Q: Which surface of the target, the putative HNH nuclease YajD from Macrococcus, does this 74-residue minibinder cover?

Target: MSFFIGVIRVALYNQCAKTMCRELVEKPHKYCEKHRKDTTEREYNKNRYKYSKEYLAFYNSAIWRKKRNKIKRRDNYQCQRCKCNGIITVGTVVDHIIPTKVNWDKRLDDDNLQLLCQSCHNVKTREDEKKYKI

Starting binder: QKYELYEFALQYLAEAGKEPDEDEAYDVIDDLIDKLEAYMSPSEFERFMMKFIAKRSEDSNYFLNIFLALLELL

The two are predicted to dock like this:
Amino acid sequence: MSFFIGVIRVALYNQCAKTMCRELVEKPHKYCEKHRKDTTEREYNKNRYKYSKEYLAFYNSAIWRKKRNKIKRRDNYQCQRCKCNGIITVGTVVDHIIPTKVNWDKRLDDDNLQLLCQSCHNVKTREDEKKYKI
Amino acid sequence: QKYELYEFALQYLAEAGKEPDEDEAYDVIDDLIDKLEAYMSPSEFERFMMKFIAKRSEDSNYFLNIFLALLELL
């Protein structure tokens, strides 16, 4: 019983890296949800810096600027959530339906992009935080 | 000043309307809208965009629709 379970834990899960914690977490996470704030400050800052660089590089890229403008034209410069409610509102943010933090590979997929106004984008961001626990 | 911004946009459209191919036209339109957003106040840009959006649903000519939307703000 424990050998088979142990093999599965090594293949799919990490043990939480907090001292004395025995919780299992899906790879590539190092800490369980409770202890994710307990990474060392140096390791935590290194990971935040790396993600910030990739994030900024993408959103500053010419390929993103061209895609963003293509989506604005596709969506007729209108917020798509407001449009579904019969309201014409200027779209201001090209939103990733599945956030880049959740699935980076879909960052340029037209079907994963929609134009939203700031208000709808703020609402969608809060929905995503709950849905994806980000 | 407002009139300087509108004259700049009108001159820009006139220069860009000299028979660009379809791909060049989209690049020009995108660039102009970005410049208008930078030059206008947020409320002016929103009013411009609402008029532009409304005219696009009536007519697919992007250059004409930008020109007419600017004229309605004057």

A: It covers a positively charged helix and neighbouring loops bearing Tyr77, Ile88 and Val90, mainly with its second and third helices. All structures and outcomes here are computed predictions, untested by experiment. Each trial is compared with the reference, the best design so far.

Q: What happens to predicted binding with p.Ile29Phe/p.Phe52Ile/p.Ile53Tyr?

A: It falls sharply, and the starting design remains the reference. Binder Ile29 had no steady contact, but Phe52 and Ile53 both lay against target Tyr77, with Ile53 also reaching Gln78 and Val90. No reliable complex emerges now. The new rings may crowd the site, though no single change can be blamed.

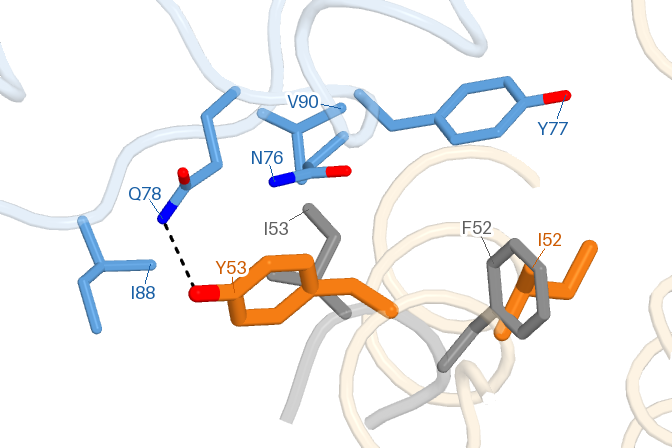
Changes p.Ile53Tyr and p.Phe52Ile near target Tyr77, Gln78 and Val90, with old side chains gray, new ones orange and target residues blue. Each close-up shows one of several predicted models, with close polar atoms joined by dashes; the description keeps to bonds found in a majority of the models.

Q: Is p.Phe52Val/p.Phe63Trp predicted to bind more strongly?

A: Yes, and it becomes the reference. The binder's smaller Val52 still rests on target Tyr77, so that contact apparently needs no ring. Position 63, in helix 4, has no steady target contact either way. The two changes share the credit.

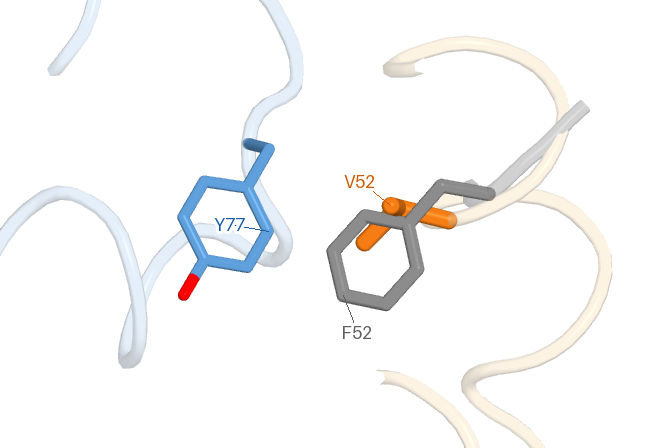
Change p.Phe52Val beside target Tyr77.

Q: Does p.Tyr62Thr compromise predicted binding?

A: No, it roughly matches the reference, which stays. Shortening this helix 4 residue removes its contact with target Arg73. Binder Val52 also leaves Tyr77, while Glu46 meets Val90. The tyrosine seems dispensable.

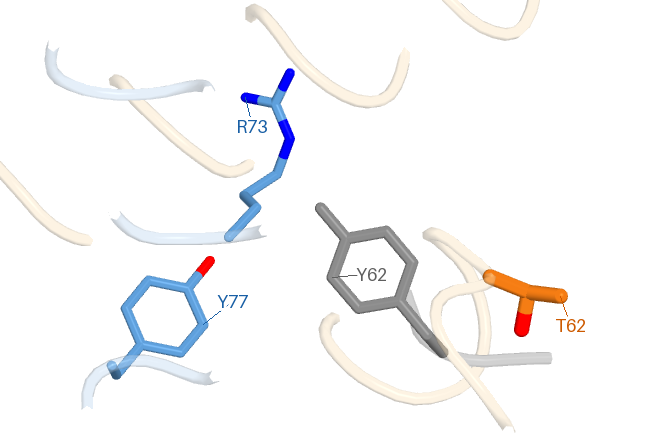
Change p.Tyr62Thr near target Arg73 and Tyr77.

Q: Would p.Met50Tyr be expected to make a better or worse binder?

A: Neither, so it is set aside. In helix 3, the tyrosine keeps methionine's contacts with target Ile88 and Val90 and adds Thr89, without evident benefit.

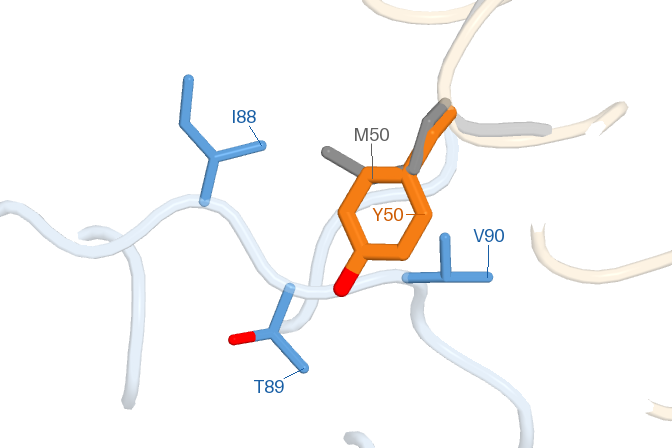
Change p.Met50Tyr against target Ile88, Thr89 and Val90.

Q: Does p.Lys18Arg/p.Phe45Tyr/p.Asn65Ser improve modelled recognition?

A: Recognition is about the same, and the reference stands. None of these binder positions had a steady contact, and the new Tyr45 only grazes target Val90.

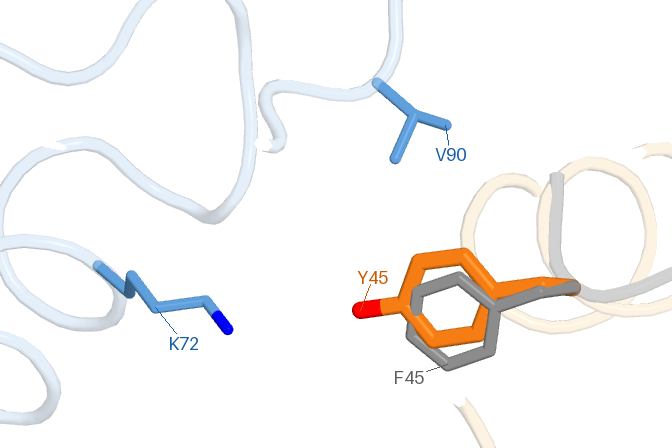
Change p.Phe45Tyr near target Lys72 and Val90.

Q: Is the binder improved by p.Tyr26Asn/p.Met50Tyr/p.Lys55Tyr?

A: The prediction says so, and all three are carried forward. Binder Asn26, in helix 2, touches target Arg73 as tyrosine did. Tyr50 again adds Thr89, and position 55 stays off the interface. Since Tyr50 alone was neutral, the gain presumably needs at least one of the other changes.

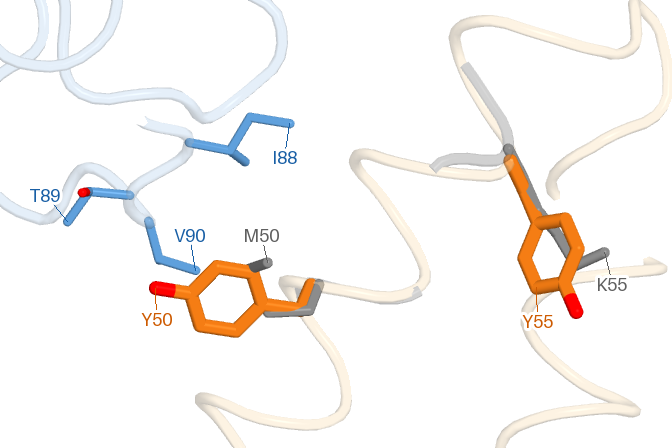
Changes p.Met50Tyr and p.Lys55Tyr, with target Ile88, Thr89 and Val90.

Q: What does p.Leu73Gln do to predicted binding?

A: Binding increases, giving a new reference. Neither side chain at this helix 4 position steadily touches the target, so the effect is probably indirect. Binder Asp34 gains a hydrogen bond to target Asn69, and Glu46 meets Val90. Binder Arg56 packs less against Asn76 but gains a hydrogen bond to the backbone of target Arg73.

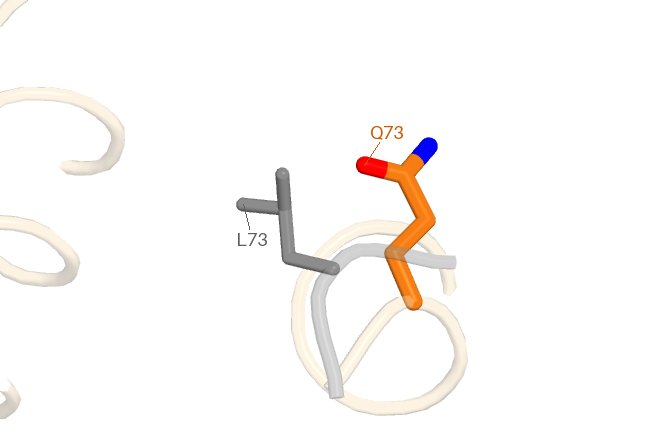
Change p.Leu73Gln, with no target residue close enough to draw.

Q: Is p.Gln11Arg predicted to bind more tightly?

A: No, more weakly, so it is dropped. This helix 1 position makes no steady contact, but binder Arg56 shifts its packing from target Arg73 to Asn76. Extra positive charge may be unwelcome near a basic surface.

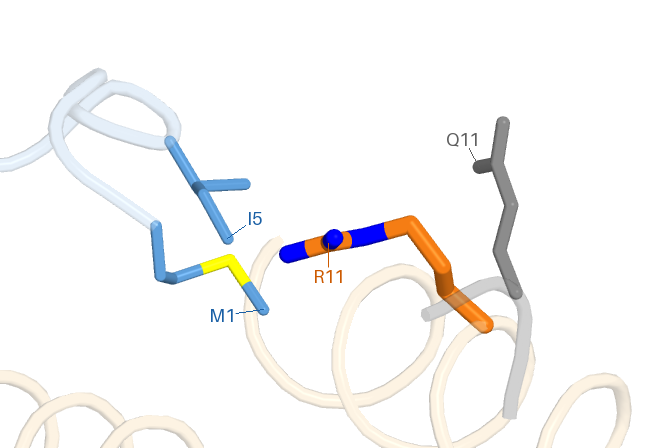
Change p.Gln11Arg, with target Met1 and Ile5.

Q: Does p.Glu37Tyr/p.Glu46Ala/p.Ile53Leu compromise predicted binding?

A: Yes, severely, and it is discarded. Binder Glu37 formed a salt bridge with target Lys72, Glu46 touched Val90, and Ile53 nestled among Tyr77, Gln78, Ile88 and Val90. The variant has no dependable placement. Lost negative charge and altered shape at position 53 are both plausible causes.

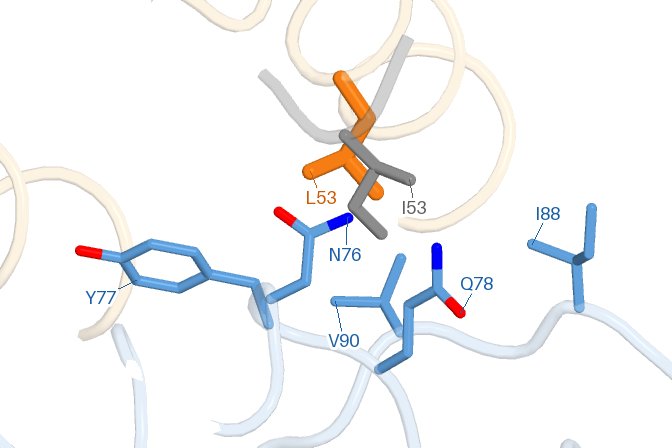
Change p.Ile53Leu among target Tyr77, Gln78, Ile88 and Val90.

Q: Does p.Val28Leu give a better or worse binder in the model?

A: A better one, which takes over as the reference. Position 28, in helix 2, has no steady target contact before or after, so contacts do not explain this. Leucine's greater helix preference might help.

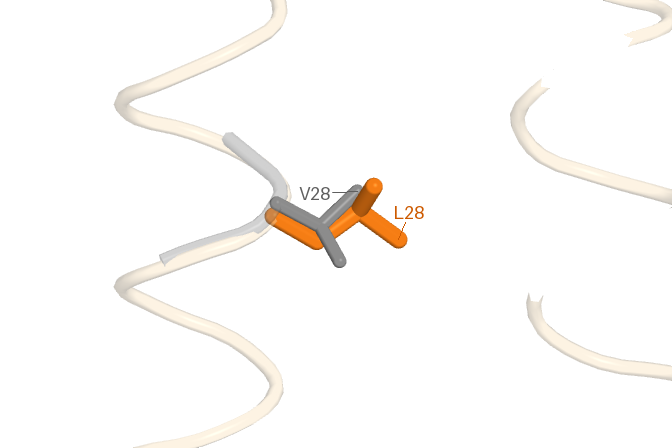
Change p.Val28Leu, with no target residue near enough to show.

Q: Does p.Asp30Ser/p.Tyr50Leu improve predicted recognition?

A: No, recognition worsens greatly, and neither is kept. Binder Ser30 still touches target Asn69, but offers Arg73 only a hydrogen bond where aspartate made a salt bridge. Leu50 holds Val90 but loses Ile88 and Thr89. The binder's Asp34–Asn69, Glu37–Lys72 and Glu46–Val90 links to the target also vanish, suggesting a general loosening.

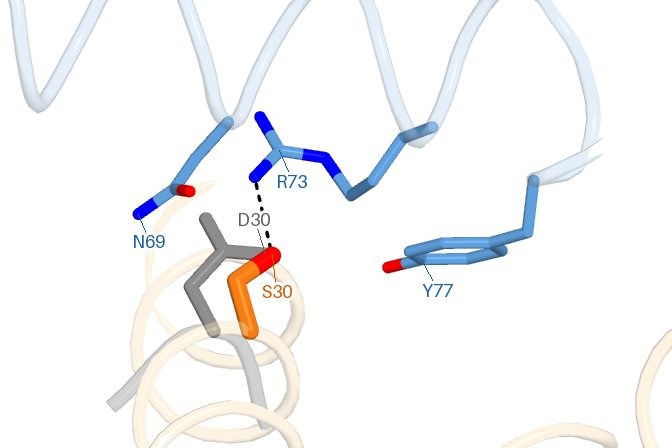
Change p.Asp30Ser near target Asn69, Arg73 and Tyr77.

Q: Is the binder improved by p.Arg56Lys?

A: No, predicted binding is far worse, so arginine stays. From the loop after helix 3, it lay against target Arg73 and Tyr77 and hydrogen-bonded to Asn76 and the Arg73 backbone. Lysine merely touches Asn76, and binder Asp30, Glu37 and Glu46 also lose contacts. Since the charge is unchanged, arginine's flat group with several hydrogen-bond donors is probably what matters.

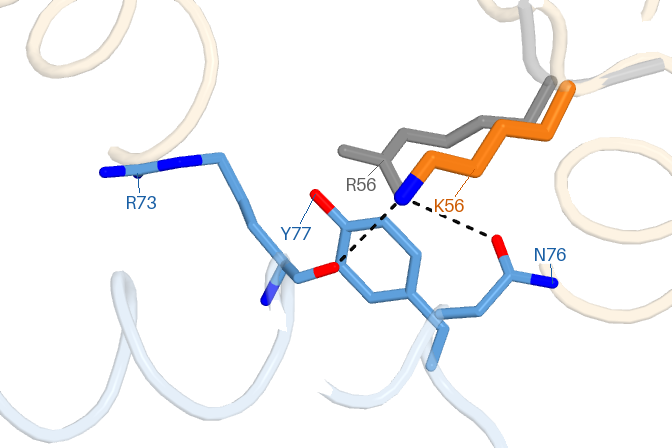
Change p.Arg56Lys beside target Arg73, Asn76 and Tyr77.

Q: What happens to computed binding with p.Ile29Leu?

A: It decreases, and the reference holds. Binder Ile29, in helix 2, brushed target Tyr77. Leucine brushes Arg73 too, but binder Asp30 stops packing against that arginine. The different branching may disturb this neighbour.

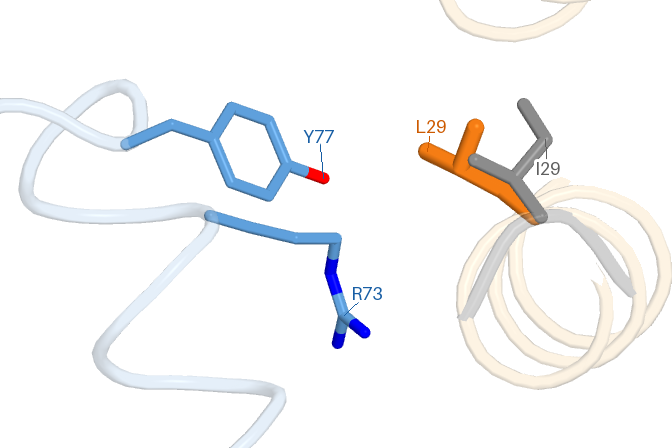
Change p.Ile29Leu near target Arg73 and Tyr77.

Q: Is p.Ser57Met predicted to bind more strongly?

A: No, much more weakly, so serine stays. Neither residue steadily contacts the target, and the loss of binder Asp30's packing on target Arg73 explains little. Methionine might distort the loop carrying binder Arg56.

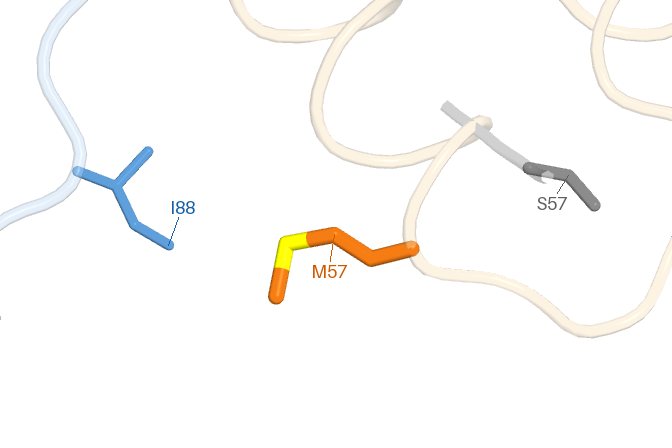
Change p.Ser57Met, with target Ile88.

Q: Does p.Ala14Glu/p.Ile29Leu/p.Val52Ala compromise predicted binding?

A: Yes, heavily, and none is retained. Binder position 14 stays off the interface, Leu29 behaves as before, and Ala52 no longer reaches target Tyr77. Binder Asp30 stops packing on Arg73, Tyr50 leaves Thr89, and Arg56 packs on Asn76 but loses its backbone hydrogen bond. Leu29 alone cost less, so the other changes probably add harm.

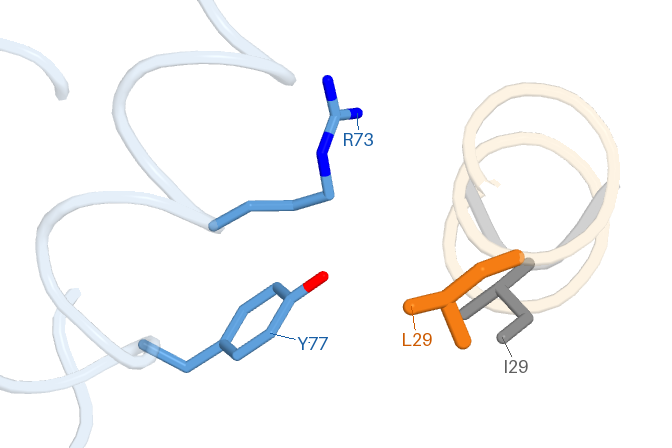
Change p.Ile29Leu, from the triple variant, near target Arg73 and Tyr77.

Q: With Leu28 now present, is p.Gln11Arg expected to make a better or worse binder?

A: Worse, and it is dropped again. Binder Arg11 has no steady contact, yet Arg56 loses both its packing and its backbone hydrogen bond with target Arg73, again suggesting an indirect effect.

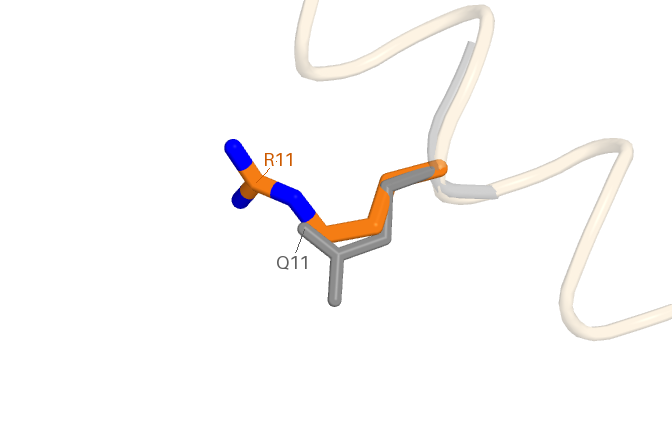
Change p.Gln11Arg, with no target residue within drawing range.

Q: Does p.Glu15Ala/p.Ile33Val/p.Asp34Glu improve modelled recognition?

A: No, it worsens, leaving the reference unchanged. Binder position 15 makes no steady contact. Glu34 preserves the salt bridges to target Arg65 and Arg68 and the hydrogen bond to Asn69, but the shorter Val33 loses Tyr77. That gap is a plausible cause, though not an isolated one.

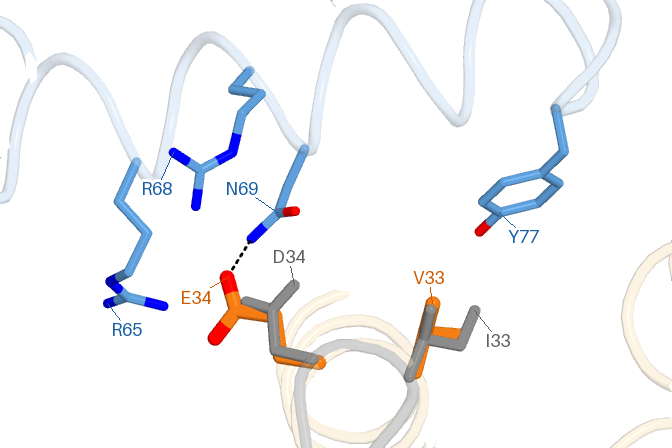
Changes p.Asp34Glu and p.Ile33Val facing target Arg65, Arg68, Asn69 and Tyr77.

Q: Is the binder improved by p.Ile29Leu/p.Ser60Gly/p.Glu72Ala?

A: No, predicted binding worsens, and the reference remains. Binder Leu29 again skims target Arg73 and Tyr77, while positions 60 and 72 make no steady contact. Binder Tyr50 gains a hydrogen bond to the Val90 backbone, and Trp63 reaches Arg73 and Asn76. However, Asp30 stops packing on Arg73, and Asp34 loses Arg68 and Asn69. The new contacts apparently do not compensate.

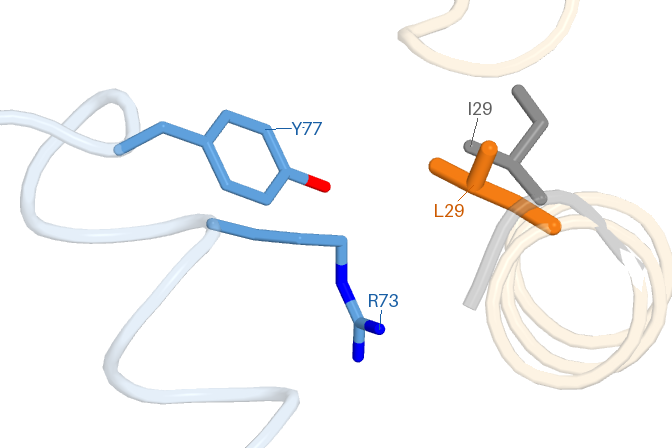
Change p.Ile29Leu, from this combination, beside target Arg73 and Tyr77.

Q: Which design is best overall?

A: The one carrying p.Tyr26Asn/p.Val28Leu/p.Met50Tyr/p.Phe52Val/p.Lys55Tyr/p.Phe63Trp/p.Leu73Gln. It is predicted to bind far better than the start, with a confidently modelled interface.

Final binder: QKYELYEFALQYLAEAGKEPDEDEANDLIDDLIDKLEAYMSPSEFERFMYKVIAYRSEDSNYWLNIFLALLEQL

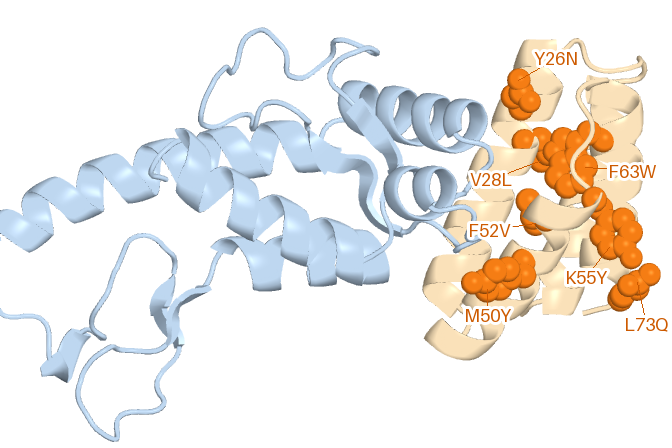
The final complex, with target pale blue, binder pale orange and side chains differing from the start as orange spheres.

Q: What does this target want from a binder?

A: The predictions favor acidic side chains along binder helix 2: Asp27 for target Lys66, Asp30 for Arg73, Asp34 for Arg65 and Arg68, and Glu37 for Lys72. They favor hydrophobic cover for target Tyr77 from Ile33, Met49, Val52 and Ile53, with Ile53 and a long or aromatic residue at 50 also covering target Ile88 and Val90. Binder Arg56 supplies hydrogen bonds that lysine does not. Away from the interface, Leu28 and Gln73 help.

They disfavor binder Arg11, Leu29, Lys56 and Met57. Removing the acids at 30 or 37, shortening Ile33 or Val52, and replacing Ile53 also look risky, although those changes appear only in combinations.